The starting design is a 94-residue helical minibinder, and its target is a bacterial ferredoxin. All structures and binding outcomes here are computed predictions, not measurements.

Target sequence: MTIEAIVDADLCIGAGNCVHLAPGGFELDDDGIAVPLAGADEERLRLAARSCPTGAIALRETTTTAT

Starting design: SAYIARKLRLYERAMERLGLGPASARRRAREVGRRAGPDLEFKTLQLVKTFNILTHSPSLFTERQILGMLDWFRNVMREIAEALGEDVPPELNQ

In silico complex, binder last:
């Protein structure tokens, strides 16, 4: 079971909280919008999501093995 | 809108109850860090910064963004009050 972050670009204000709180889990693109990366653990991703000032980060459970 | 303006006034009062005004915000954030750790200290400083930007430059943000920020301000202030061992400001429940 894997947790993925999804960023709503219309909500993101580029505050950078997620980059700070979840190192390796996000970067900001040229427009200042957060882009998820695969490098942060679940605890840091959940912290980043609840620390986003506009609620732009949603977390989705991803089933990586279909059985 | 009148709703957003009312919430900003209420939340400014709540921040002052928590000692997060301009003269004391850094000291209070350090105290939050001592009690609850560096993540909440960082969030406290970001709360102060983000609230200041919104109140001085509201045209930078869409209404959806502002409404999200109001919800976030309330939640972080509740975390701060709990960390400091203080009453949750009643303005947050209005």
């Amino acid at each position: 079971m894997t947790i993925e972050a999804i960023v709503d670009a219309d909500l993101c204000i580029g505050a950078g909280n997620c980059v700070h709180l979840a190192p390796g889990g996000f970067e900001l693109d040229d427009d200042g919008i957060a882009v998820p990366l695969a490098g942060a653990d679940e605890e840091r991703l959940r912290l980043a999501a609840r620390s986003c000032p506009t609620g732009a980060i949603a977390l989705r459970e991803t089933t990586t093995t279909a059985t | 809108s009148a709703y957003i303006a009312r919430k900003l006034r209420l939340y400014e009062r709540a921040m002052e109850r928590l000692g997060l005004g301009p003269a004391s915000a850094r000291r209070r954030a350090r105290e939050v860090g001592r009690r609850a750790g560096p993540d909440l200290e960082f969030k406290t400083l970001q709360l102060v910064k983000t609230f200041n930007i919104l109140t001085h430059s509201p045209s930078l943000f869409t209404e959806r963004q502002i409404l999200g920020m109001l919800d976030w301000f309330r939640n972080v202030m509740r975390e701060i009050a709990e960390a400091l061992g203080e009453d949750v400001p009643p303005e947050l429940n209005q």

The binder docks mainly through helices 3 and 4. On helix 3, D39 forms a salt bridge with target R44, F42 lies against target N17, H20 and L21, and Q46 hydrogen-bonds to target N17. Binder F61, in a loop, touches target I13. On helix 4, R64 pairs with target D8, Q65 hydrogen-bonds to the target backbone from D10 to C12, and M69 and W72 meet target P53.

Each variant is built on and compared with the reference, the best design up to that point.

## Variant 1

D39N with G68R ranks far worse, and no reliable complex emerges. Asparagine removes the charge that pairs with target R44, while arginine adds a long side chain where glycine only grazes target P53 and T54. Either could be responsible.

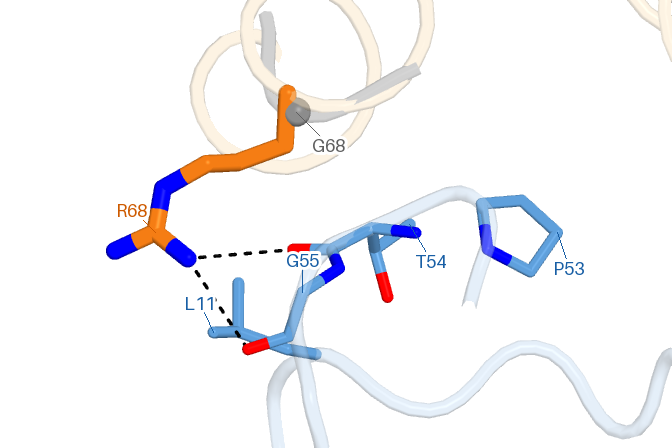
G68R near target L11, P53, T54 and G55, with the old side chain gray, the new one orange and target residues blue. Each close-up shows one of several predicted models, with close polar atoms joined by dashes; a bond that most other predictions lack is treated as absent in the text.

## Variant 2

Q46S with M69L is predicted to weaken binding greatly, leaving the binder's placement uncertain. Serine may be too short to keep the hydrogen bond to target N17, and branched leucine may fit against target P53 less well than flexible methionine.

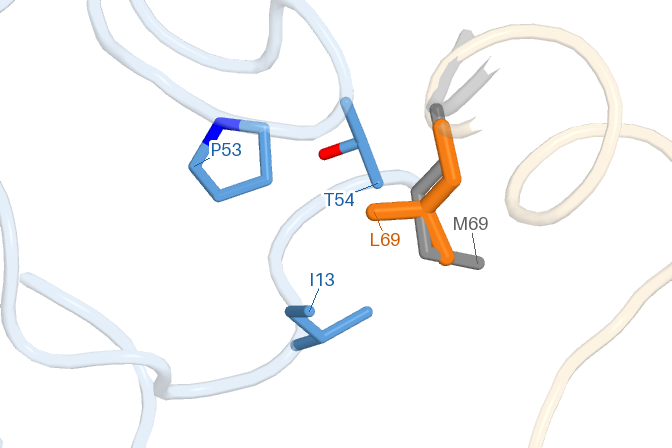
M69L beside target I13, P53 and T54.

## Variant 3

D39H alone ranks far worse, with no dependable docking. Aspartate pairs with target R44 while touching target L21 and L47. Histidine lacks the negative charge and brings a bulky ring, so charge and shape may both contribute.

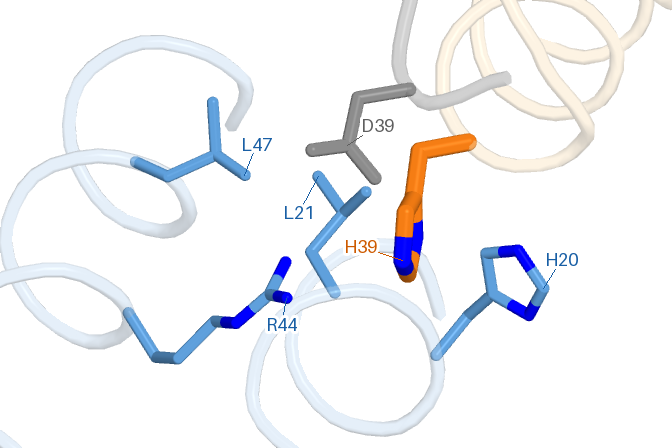
D39H among target H20, L21, R44 and L47.

## Variant 4

With F42Q and Q46T, the modelled interaction gets much weaker and the arrangement becomes unreliable. Both original residues contact target N17. The pair gives up an aromatic surface and shortens a hydrogen-bonding side chain, effects that cannot be separated here.

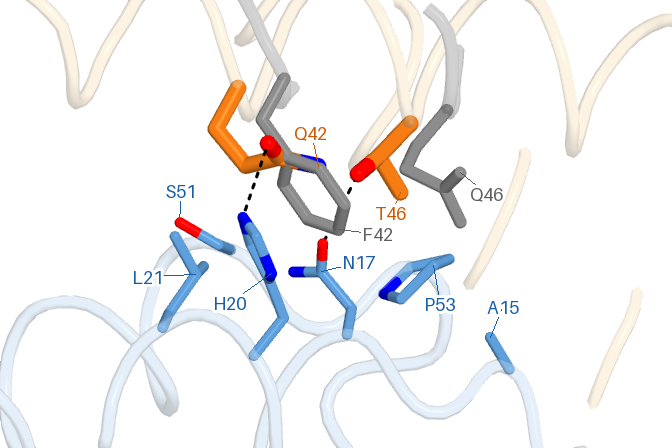
F42Q and Q46T with target A15, N17, H20, L21, S51 and P53.

## Variant 5

W72Y ranks better and becomes the reference. Tryptophan hydrogen-bonds to the backbone of target S51; tyrosine bonds to target N17 instead, while still resting against target S51, C52 and P53. Binder K43 also gains contact with target L21. The smaller ring may let the surfaces settle together more comfortably.

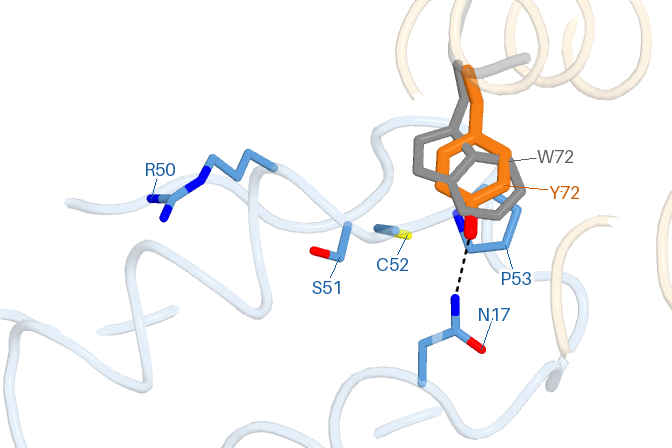
W72Y beside target N17, S51, C52 and P53.

## Variant 6

D39Q with K43L is predicted to diminish binding. Glutamine still touches target L21 and L47 but loses the salt bridge to target R44. Leucine keeps contact with target L21 and S51 but lacks the hydrogen bond that lysine makes to S51 in the reference. The lost polar interactions plausibly explain the decline, although the complex still forms.

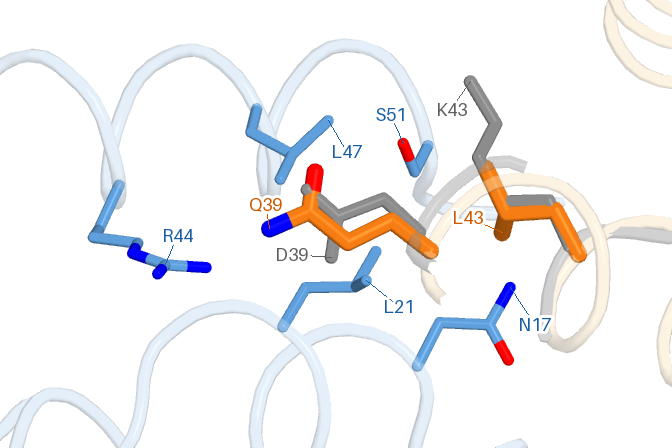
D39Q and K43L facing target L21, R44, L47 and S51.

## Variant 7

F42I ranks far worse, and the binder can no longer be placed with confidence. Isoleucine is also hydrophobic, so that property is evidently not enough. A broad, flat ring probably covers target N17, H20 and L21 in a way a short, branched side chain cannot.

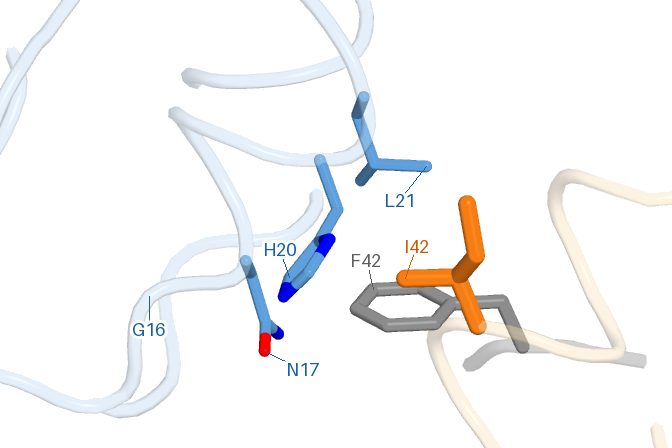
F42I beside target G16, N17, H20 and L21.

## Variant 8

D39E with R64M is predicted to weaken binding sharply, and no trustworthy complex results. Glutamate keeps the charge facing target R44 but changes its reach, while methionine cannot form arginine's salt bridge with target D8. Both pairings may be disturbed at once.

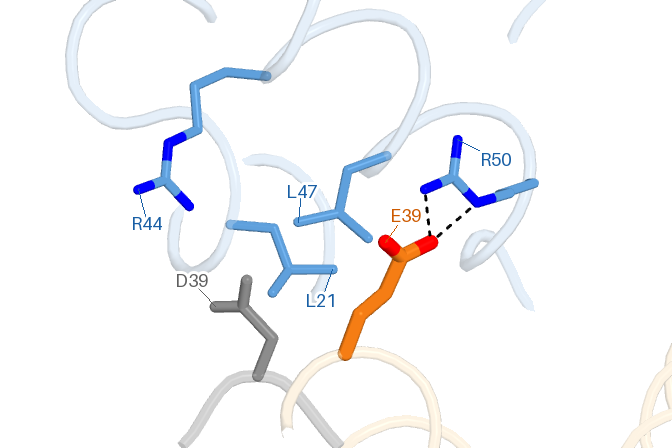
D39E among target L21, R44, L47 and R50.

## Variant 9

With F42Y and F61M, the modelled interaction gets weaker. Tyrosine keeps the ring's contacts and adds a hydrogen bond to the backbone of target G16, and binder M69 gains contact with target T54. Methionine at 61, however, loses phenylalanine's hold on target I13. That loss may outweigh the gains, though neither mutation is tested alone.

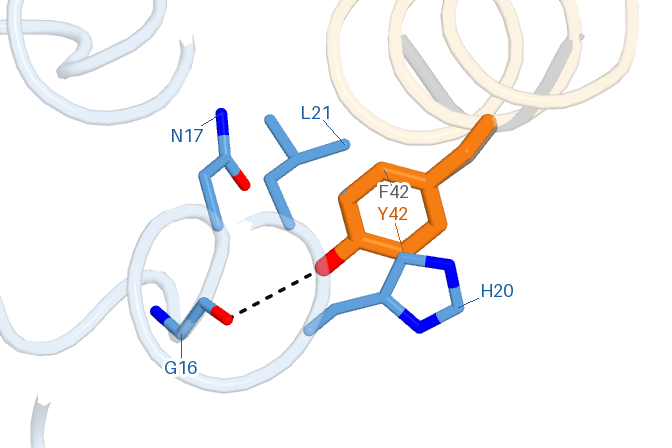
F42Y beside target G16, N17, H20 and L21.

## Variant 10

Q65K with Y72H ranks far worse, with the docking left in doubt. Glutamine's amide can both donate and accept hydrogen bonds along the target backbone from D10 to C12, whereas lysine only donates. Histidine also offers a smaller, more polar ring to target P53.

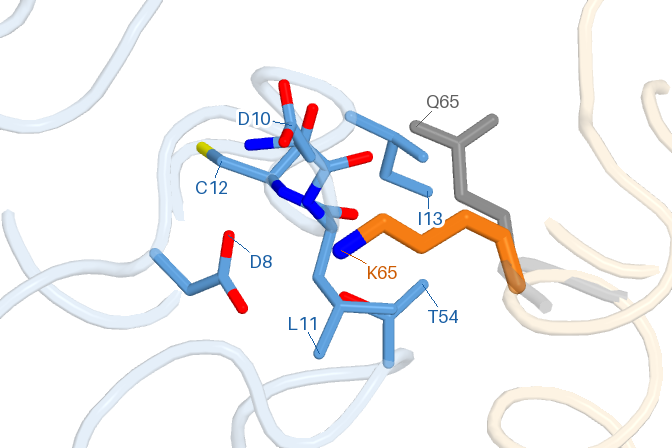
Q65K laid onto the earlier design's pose, near target D10, L11, C12, I13 and T54.

## Variant 11

Q65N by itself is predicted to diminish binding greatly, and no convincing complex remains. The amide is preserved, but the side chain is one carbon shorter. It probably cannot reach the target backbone while also nestling against target L11, I13 and T54.

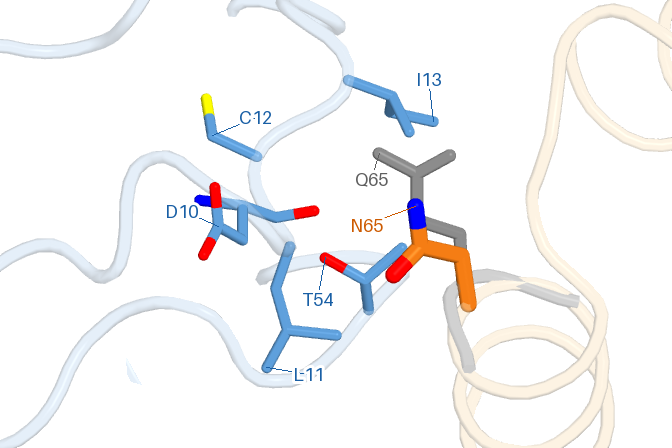
Q65N laid onto the earlier design's pose, near target D10, L11, C12, I13 and T54.

## Variant 12

T50I with T55V is predicted to strengthen binding, and both mutations are carried forward. Threonine 50 only brushes target I13 and P53, whereas isoleucine sits against the nonpolar ring of P53. That is the visible gain. Binder position 55 makes no lasting target contact before or after, but an indirect contribution remains possible.

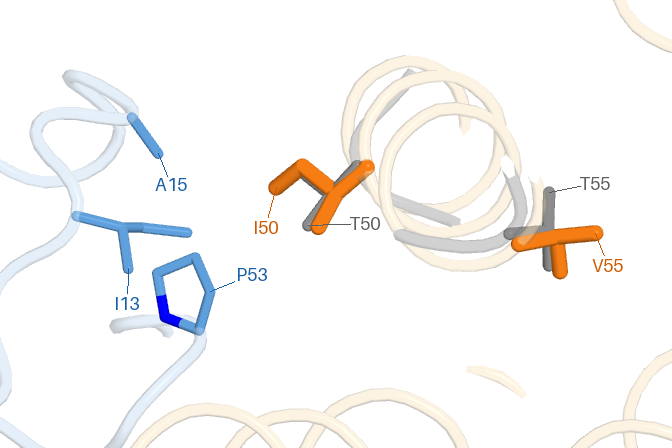
T50I and T55V, shown with target I13, A15 and P53.

## Variant 13

Y72W ranks worse. The restored tryptophan regains its hydrogen bond to the backbone of target S51 but gives up tyrosine's bond to target N17 and contact with target C52. This agrees with variant 5 and suggests that the larger ring fits less well.

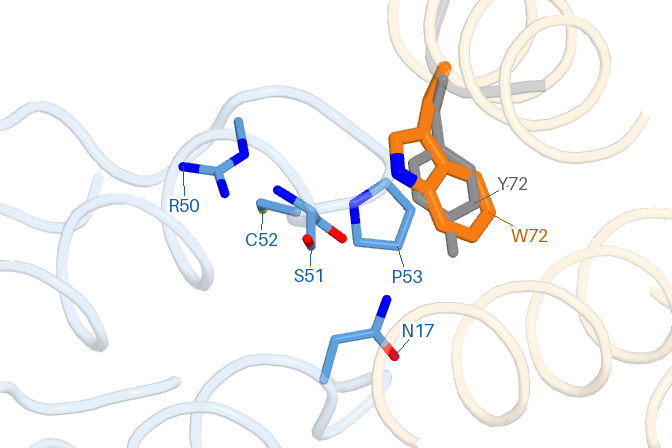
Y72W beside target N17, S51, C52 and P53.

## Variant 14

F61Y with Q65F makes the modelled interaction much weaker, and the binder's position is unresolved. Phenylalanine at 65 cannot replace glutamine's side-chain hydrogen bonds to the target backbone, a likely cost given variant 11. The hydroxyl added at 61, near target I13, cannot be judged separately.

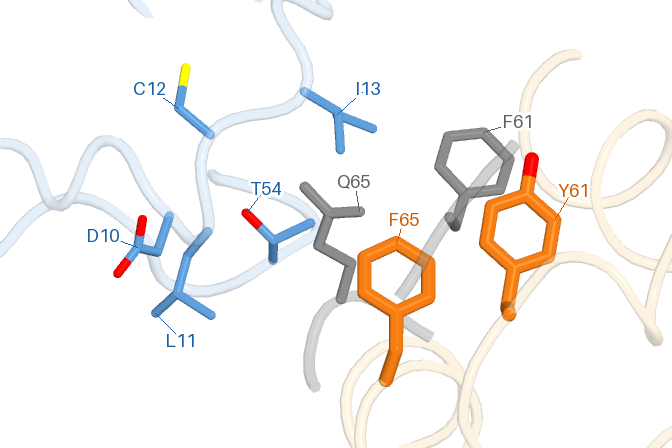
F61Y and Q65F with target D10, L11, C12, I13 and T54.

## Variant 15

F61S with R64K ranks far worse. Serine loses the contact with target I13. Lysine still touches target L11 but, despite its positive charge, forms no salt bridge with target D8. Arginine's longer reach may matter, as may the missing ring.

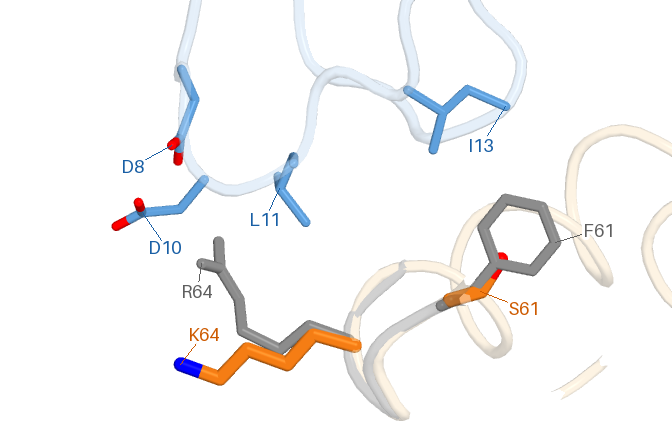
F61S and R64K with target D8, D10, L11 and I13.

## Variant 16

I50Y with R64Y is predicted to weaken binding severely, giving no reliable docking. Tyrosine at 50 may crowd target P53, where isoleucine fits, and tyrosine at 64 removes the charge that pairs with target D8.

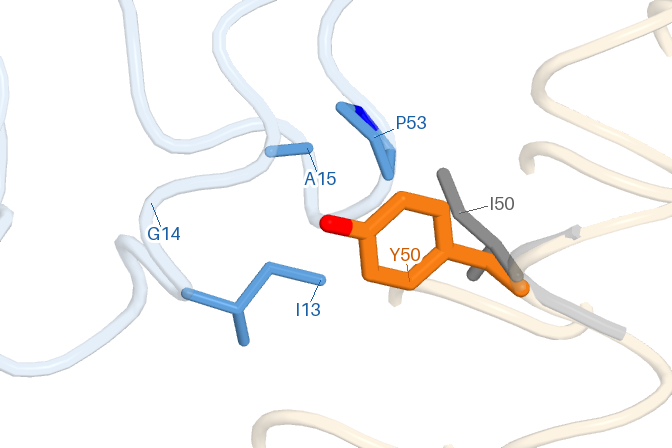
I50Y near target I13, G14, A15 and P53.

## Variant 17

E12R with Y72F is predicted to boost binding substantially, and the pair enters the reference. Phenylalanine stays against target S51 and P53 but loses the hydrogen bond to target N17 and the contact with target C52. Binder M69 gains contact with target I13 and T54, while binder Q65 loses its bond to the backbone of target C12.

Binder position 12, on helix 1, has no persistent target contact in either form. Better nonpolar packing could help, as could the charge reversal acting indirectly, but the contacts do not clearly explain so large a gain.

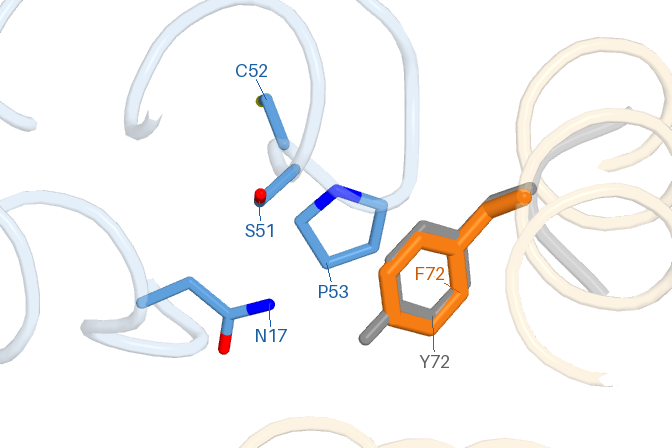
Y72F beside target N17, S51, C52 and P53.

## Variant 18

F42Y with M69H ranks far worse, and the complex becomes uncertain. Tyrosine at 42 is compatible with docking in variant 9, which casts suspicion on the histidine without isolating it. Its rigid, polar ring may suit target I13 and T54 poorly compared with methionine.

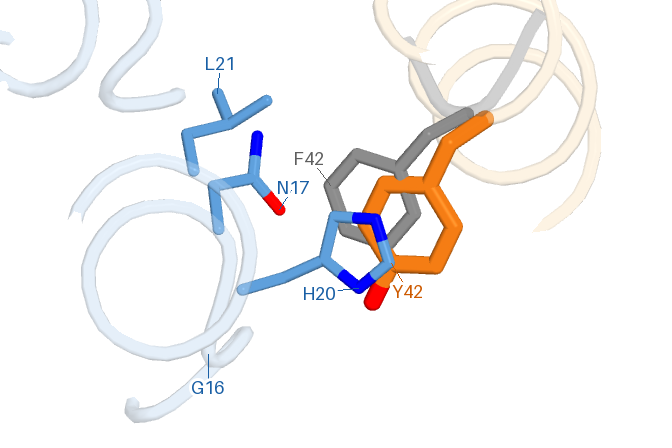
F42Y laid onto the earlier design's pose, near target G16, N17, H20 and L21.

## The final design

Variant 17 is the best overall. It carries E12R, T50I, T55V and W72F, ranks far better than the start and has a confidently predicted interface.

Final sequence: SAYIARKLRLYRRAMERLGLGPASARRRAREVGRRAGPDLEFKTLQLVKIFNILVHSPSLFTERQILGMLDFFRNVMREIAEALGEDVPPELNQ

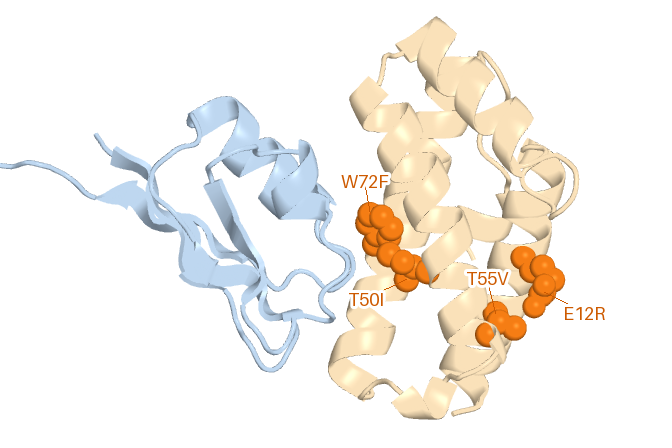
The final complex, with the target pale blue, the binder pale orange and side chains that differ from the start as orange spheres.

## What this target wants

The predictions favor a nonpolar center around target I13 and P53, flanked by well-matched polar contacts. Binder I50, F61, M69 and F72 supply that center. At 72, tyrosine ranks above tryptophan, and phenylalanine appears in the best design, though only alongside E12R.

Single mutations give the clearest support for three binder residues: D39, a short acid facing target R44; F42, a flat ring over target N17, H20 and L21; and Q65, an amide long enough to reach the target backbone at D10 and L11. Paired mutations give less direct support for keeping R64 opposite target D8, Q46 at target N17 and K43 at target S51.

The predictions disfavor removing either salt bridge, shortening Q65 or replacing the ring at 42 with a branched side chain. Chemical similarity is no guarantee of fit here, and an extra hydrogen bond need not raise the ranking: reach and shape appear to matter as much as the chemical group.